User: The starting design is an antibody Fv against the Fe2OG dioxygenase domain of mouse procollagen-lysine,2-oxoglutarate 5-dioxygenase 2.

Target: KGFALLNFVVKYSPERQRSLRPHHDASTFTINIALNNVGEDFQGGGCKFLRYNCSIESPRKGWSFMHPGRLTHLHEGLPVKNGTRYIAVSFIDP

Starting design: VH: EVQLVQSGAEVKKPGSSVKVSCKASGGSFSDLFISWVRQAPGQGLEWMGVILVTLNGTNYAQKFQGRVTITADESTSTAYMELSSLRSEDTAVYYCARLDIKSQAFDYWGQGTLVTVSS VL: NFMLTQPHSVSESPGKTVTISCTRSSGSIDDTYLQWYQQRPGSAPTTVIYEYDKRPSGVPDRFSGSIDSSSNSASLTISGLKTEDEADYYCQSYDSSIYQLVFGGGTKLTVL

How does it sit on the target?

Expert: All structures and binding effects here are computed, not measured, and may be mistaken. Numbering is sequential along each chain.

Heavy Phe33 and Leu52 lie against target strand residues Phe8 and Phe91. In CDR-H2, heavy Leu55 meets target Val10, Leu20 and His23, while heavy Asn56 and Thr58 supply hydrogen bonds. Heavy Ile101 and light Tyr94 and Tyr99 cover target Leu5 through Asn7. This design is the first template, the running best against which each trial is judged.

User: Light Tyr94 in CDR-L3 touches target Leu5 and Leu6 and hydrogen-bonds to the backbone of target Ala4 and Leu5. Is Tyr94 to Phe likely to make the binder stickier?

Expert: No, predicted binding is about unchanged. Phe loses the hydrogen bonds but still touches target Leu6, which light Tyr99 now also reaches, perhaps compensating. The template keeps Tyr.

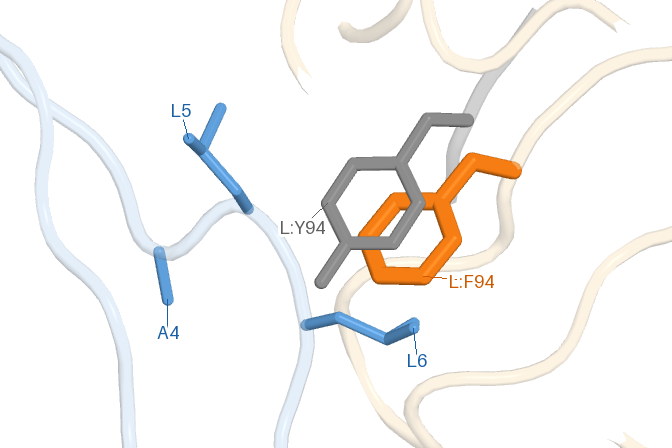
Light Tyr94 to Phe, old side chain gray and new orange, with target Ala4, Leu5 and Leu6 in blue. Only one of the repeated predictions is pictured each time, with dashes for its possible hydrogen bonds; a bond that most other predictions lack is treated as absent in the text.

User: Light Thr32 in CDR-L1 has no consistent target contact. Is binding worse or better with Thr32 to Ala?

Expert: Neither, as modelled. Ala finds no partner either, which probably explains the indifference. Thr stays.

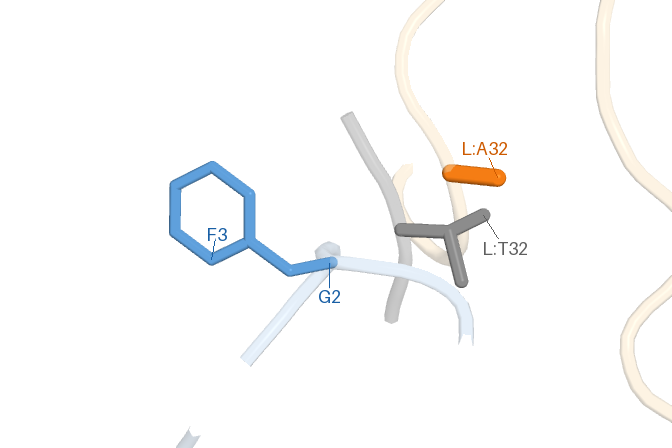
Light Thr32 to Ala, with target Gly2 and Phe3.

User: Heavy Leu99 grazes target Leu6, and light Asp31 grazes target Phe3. Explain what heavy Leu99 to Ile with light Asp31 to Asn does to binding.

Expert: The pair leaves predicted binding about level and is not kept. Ile has no lasting contact, and Asn only brushes target Gly2 and Phe3, so these conservative replacements seem to offer little.

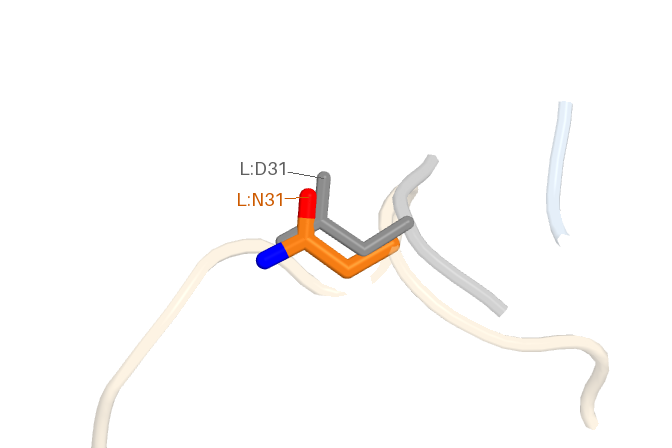
Light Asp31 to Asn, with no target residue near enough to draw.

User: Heavy Gln104 in CDR-H3 lightly touches target Leu5. Does Gln104 to Asp leave binding intact?

Expert: No, it impairs predicted binding, so Gln stays. The complex is too uncertain to read contacts from, though a negative charge may be costly beside a nonpolar leucine.

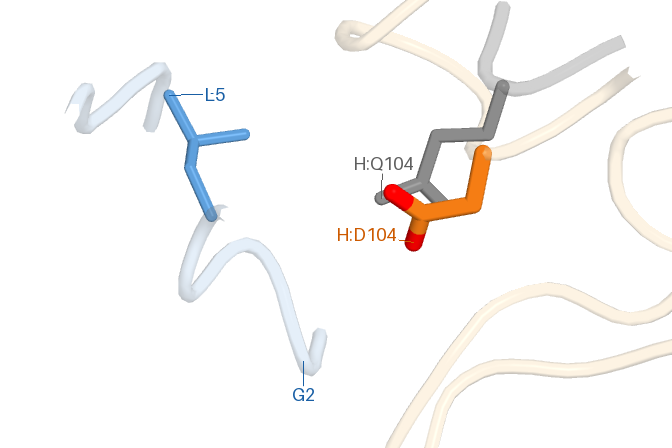
Heavy Gln104 to Asp, with target Gly2 and Leu5.

User: Heavy Thr58 pairs backbone to backbone with target Val9. Is Thr58 to Val likely to make the binder stickier?

Expert: No, little change is expected, and Thr stays. Val makes the same hydrogen bond to the target strand, presumably because it needs only main-chain atoms.

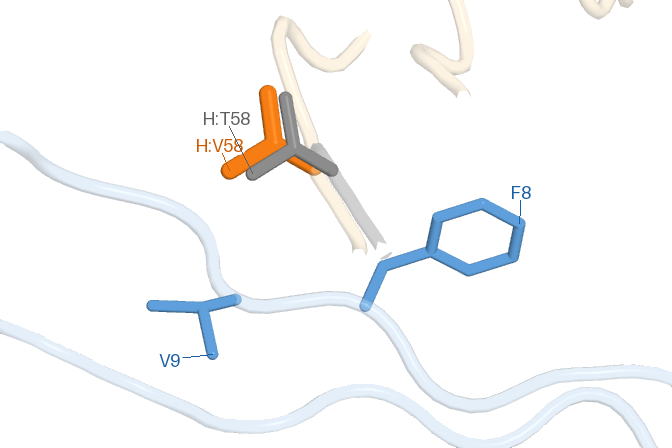
Heavy Thr58 to Val, with target Phe8 and Val9.

User: Neither heavy Asp31 nor light Thr32 reliably touches the target. Is binding worse or better with heavy Asp31 to Gln plus light Thr32 to Met?

Expert: Neither, by prediction, so the template stands. Gln remains unengaged, while Met rests against target Phe3, a loop contact that apparently adds little.

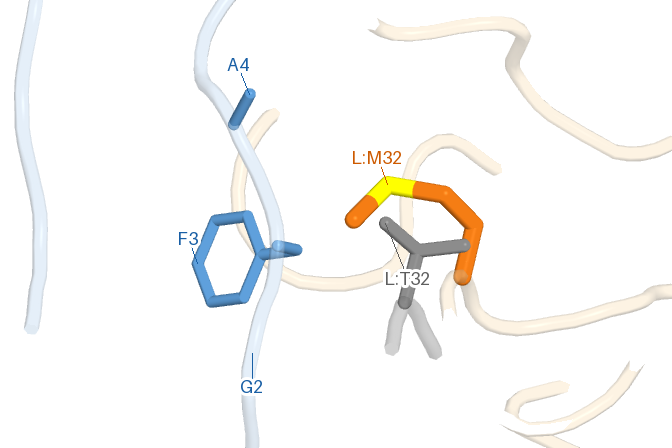
Light Thr32 to Met, with target Gly2, Phe3 and Ala4.

User: Heavy Thr58 bonds to target Val9, and light Asp30 skims target Lys1. Explain what heavy Thr58 to Glu with light Asp30 to Glu does.

Expert: Computed binding stays much the same, and neither is kept. The backbone bond survives, and light Glu30 still only skims the lysine, so its extra reach seems unused.

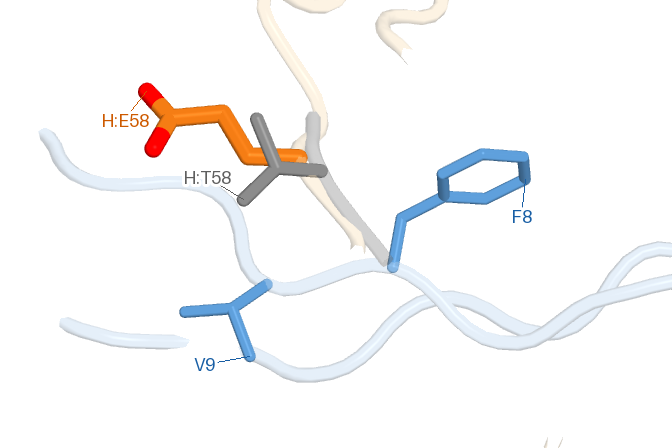
Heavy Thr58 to Glu, with target Phe8 and Val9.

User: Heavy Lys102 has no regular target contact, while light Tyr94 holds target Ala4 through Leu6. Does heavy Lys102 to Leu with light Tyr94 to Phe leave binding intact?

Expert: No, predicted binding suffers, and both are dropped. No dependable arrangement emerges. Phe alone is tolerated, which implicates the lysine replacement or the combination, but the contacts do not explain why.

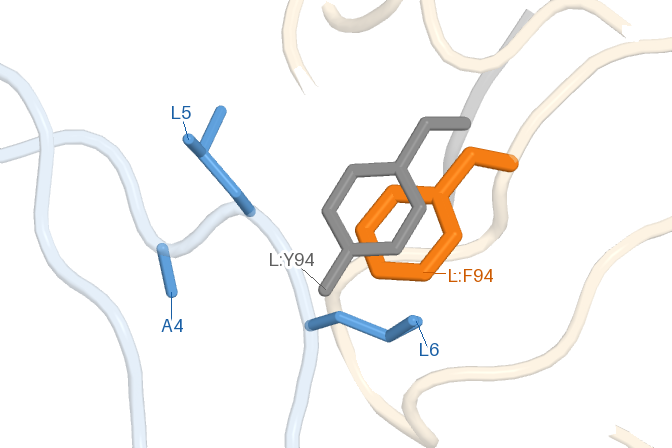
Light Tyr94 to Phe, with target Ala4, Leu5 and Leu6.

User: Light Tyr33 lacks a stable contact, and light Tyr99 leans on target Asn7. Is Tyr33 to Phe with Tyr99 to Arg likely to make the binder stickier?

Expert: No, it is predicted to be less sticky, with uncertain placement, so both tyrosines stay. Flexible, charged Arg may substitute poorly for a ring, though this trial cannot separate the replacements.

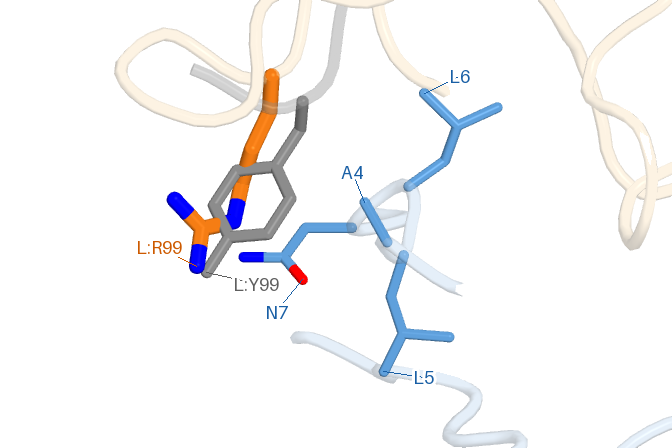
Light Tyr99 to Arg, with target Ala4 through Asn7.

User: Heavy Phe33 nestles against target Phe8, Ala26 and Phe91, while light Thr32 is unengaged. Is binding worse or better with heavy Phe33 to Asp plus light Thr32 to Ala?

Expert: Worse, in a prediction that settles on no clear complex, so neither is kept. Ala alone is neutral, making Asp the likelier cause, perhaps because its short side chain holds a charge against a hydrophobic patch.

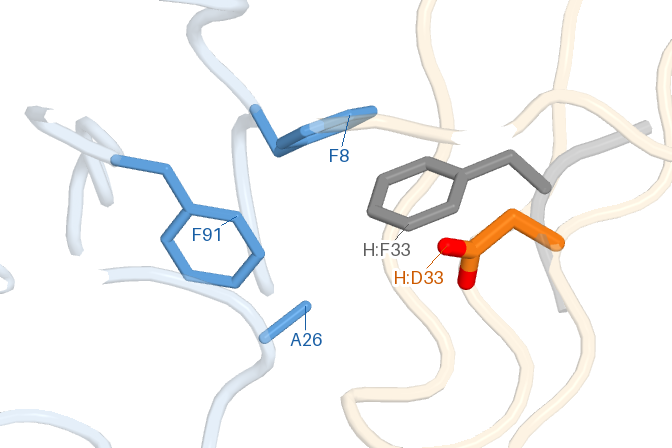
Heavy Phe33 to Asp, with target Phe8, Ala26 and Phe91.

User: Heavy Asn56 hydrogen-bonds to target Gln17, and light Tyr99 touches target Asn7. Explain what heavy Asn56 to Leu with light Tyr99 to Trp does.

Expert: It leaves modelled binding about unchanged, and the template stands. Leu lies against target Gln17 and Trp against target Asn7, so packing may make up for the lost hydrogen bond.

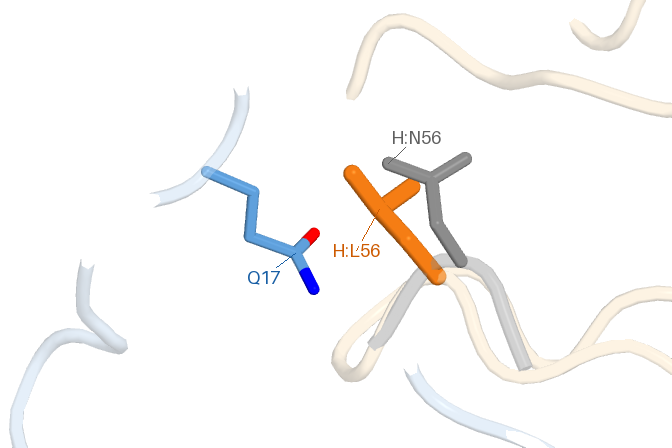
Heavy Asn56 to Leu, with target Gln17.

User: Back at the patch of target Phe8, Ala26 and Phe91, does heavy Phe33 to Arg leave binding intact?

Expert: Yes, predicted binding is essentially untouched. Arg makes no persistent contact, while heavy Gln104 picks up target Ala4. Unlike Asp, Arg may be long enough to carry its charge clear of the patch. The template keeps Phe.

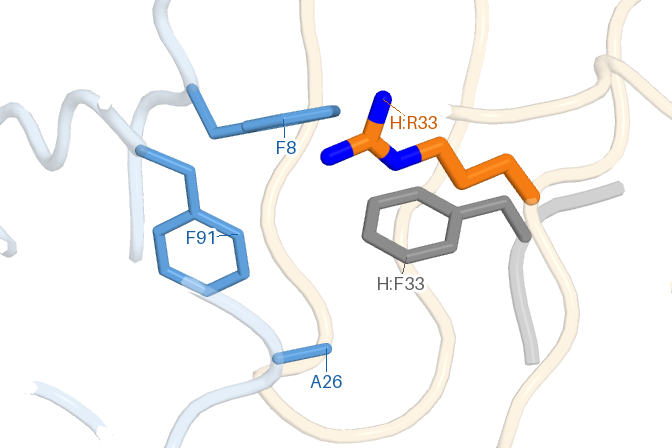
Heavy Phe33 to Arg, with target Phe8, Ala26 and Phe91.

User: Light Asp31 only grazes target Phe3. Is Asp31 to Gly likely to make the binder stickier?

Expert: Yes, it is predicted to be stickier and becomes the template. Gly merely brushes target Lys1, while heavy Ile101 gains target Pro94 and heavy Leu52 loses target Phe8. These contacts hardly explain the gain, but glycine's flexibility may let CDR-L1 settle more comfortably.

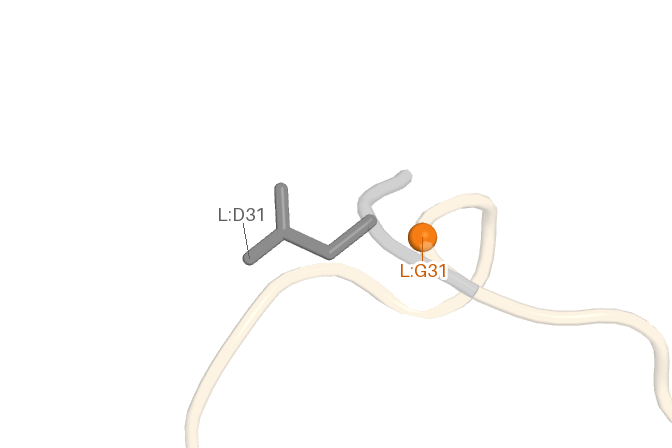
Light Asp31 to Gly, with no target residue near enough to draw.

User: Light Ser96 and Leu101 in CDR-L3 make no sustained target contact. Is binding worse or better with Ser96 to Asn plus Leu101 to Phe?

Expert: Better, as computed, and both join the template. Asn hydrogen-bonds to the backbone of target Phe3 and Leu5 and touches target Ala4, while Phe grazes target Leu6. Heavy Leu52 regains target Phe8, and heavy Gln104 and light Asp30 bond to the backbone of target Gly2. An amide can both donate and accept hydrogen bonds, which probably suits this stretch of backbone.

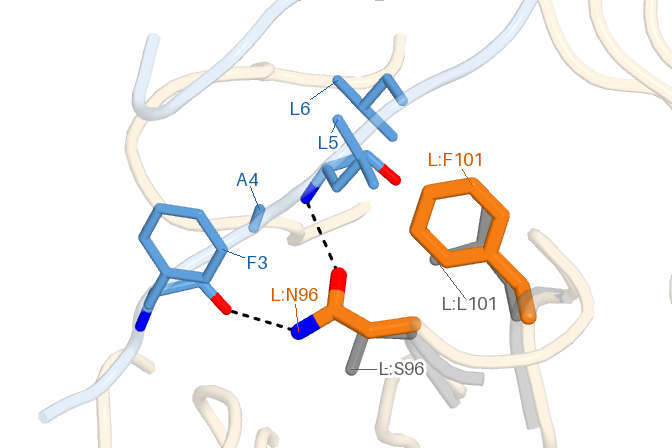
Light Ser96 to Asn and Leu101 to Phe, with target Phe3 through Leu6.

User: Light Asn96 now holds target Phe3 through Leu5. Explain what Asn96 to Ser does to binding.

Expert: It impairs predicted binding, so Asn stays. Ser loses that hold, heavy Gln104 leaves target Ala4, and light Asp30 and Gly31 lose their backbone bonds to target Gly2 and Phe3. With light Phe101 still present, this isolates the contribution of Asn, which seems to steady the target loop for neighbouring contacts.

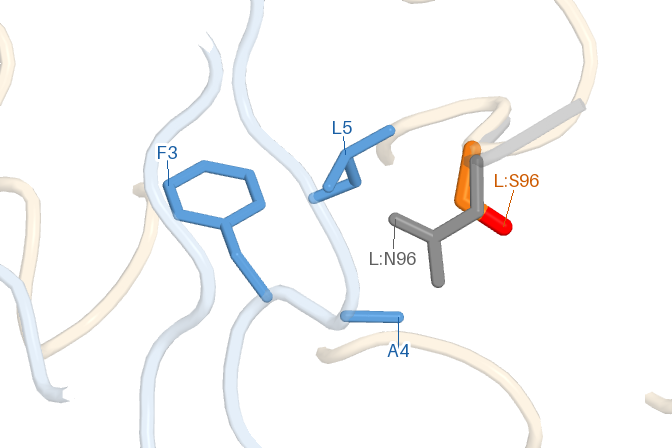
Light Asn96 to Ser, with target Phe3, Ala4 and Leu5.

User: Heavy Ile101 in CDR-H3 presses against target Leu6 and Pro94. Does Ile101 to Pro leave binding intact?

Expert: Yes, and predicted binding improves, so Pro enters the template. It only brushes target Leu6, Ala26 and Pro94, and heavy Gln104 loses its bond to target Gly2. The contacts do not account for the gain; proline's rigid ring may preshape the loop.

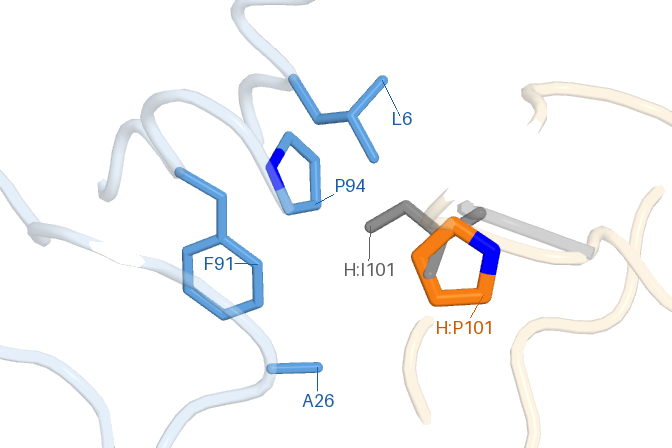
Heavy Ile101 to Pro, with target Leu6, Ala26, Phe91 and Pro94.

User: Light Tyr52 in CDR-L2 rests on target Gly2 and hydrogen-bonds to its backbone. Is Tyr52 to Asp likely to make the binder stickier?

Expert: No, expected binding is about the same, and Tyr stays. Asp forms a salt bridge with target Lys1, which light Asp30, Thr32 and Tyr33 also engage. However, light Gly31 loses its bond to target Phe3 and light Tyr33 leaves target Gly2, so gains and losses plausibly cancel.

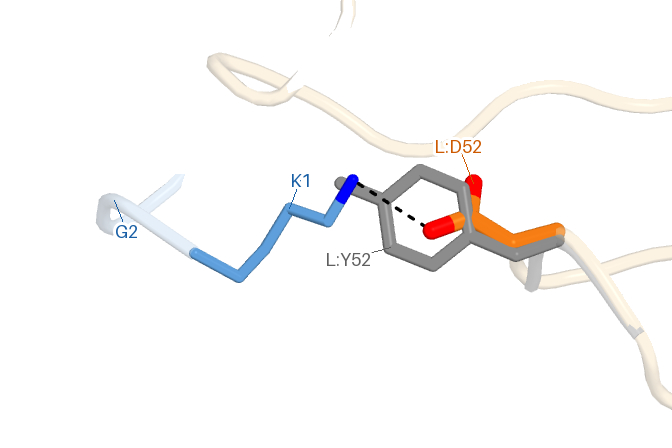
Light Tyr52 to Asp, with target Lys1 and Gly2.

User: Which design ranks highest overall?

Expert: The one combining heavy Ile101 to Pro with light Asp31 to Gly, Ser96 to Asn and Leu101 to Phe. It is predicted to bind far better than the start, with a confidently modelled interface.

Its sequence: VH: EVQLVQSGAEVKKPGSSVKVSCKASGGSFSDLFISWVRQAPGQGLEWMGVILVTLNGTNYAQKFQGRVTITADESTSTAYMELSSLRSEDTAVYYCARLDPKSQAFDYWGQGTLVTVSS VL: NFMLTQPHSVSESPGKTVTISCTRSSGSIDGTYLQWYQQRPGSAPTTVIYEYDKRPSGVPDRFSGSIDSSSNSASLTISGLKTEDEADYYCQSYDNSIYQFVFGGGTKLTVL

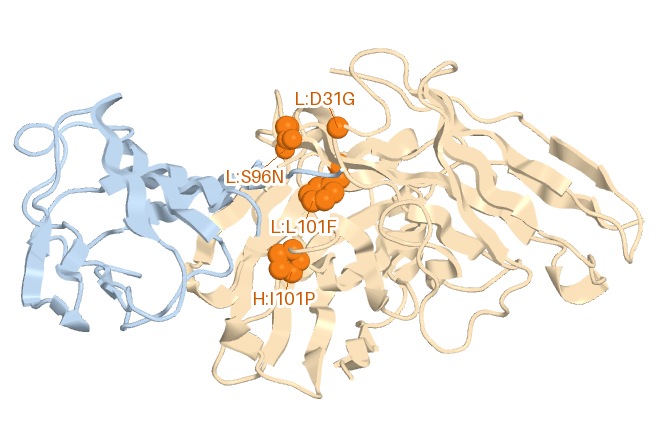
The whole complex, target pale blue and binder pale orange, with side chains that differ from the start as orange spheres.

User: What does this target want from a binder?

Expert: The predictions favor hydrogen bonds to the target backbone from Gly2 to Leu5, especially from an amide at light 96. They also favor Gly at light 31 and Pro at heavy 101, probably for loop shape.

Nonpolar heavy Phe33, Leu52 and Leu55 cover the surface around target Phe8, Val10 and Phe91, although Arg is tolerated at heavy 33. Aromatic rings at light 94 and 99 suit target Leu5 through Asn7, while heavy 58 bonds through its backbone as Thr, Val or Glu.

The predictions disfavor Asp at heavy 104, Ser at light 96 and probably Asp at heavy 33. Leu at heavy 102 and Arg at light 99 are suspect too, though each appears only in a pair.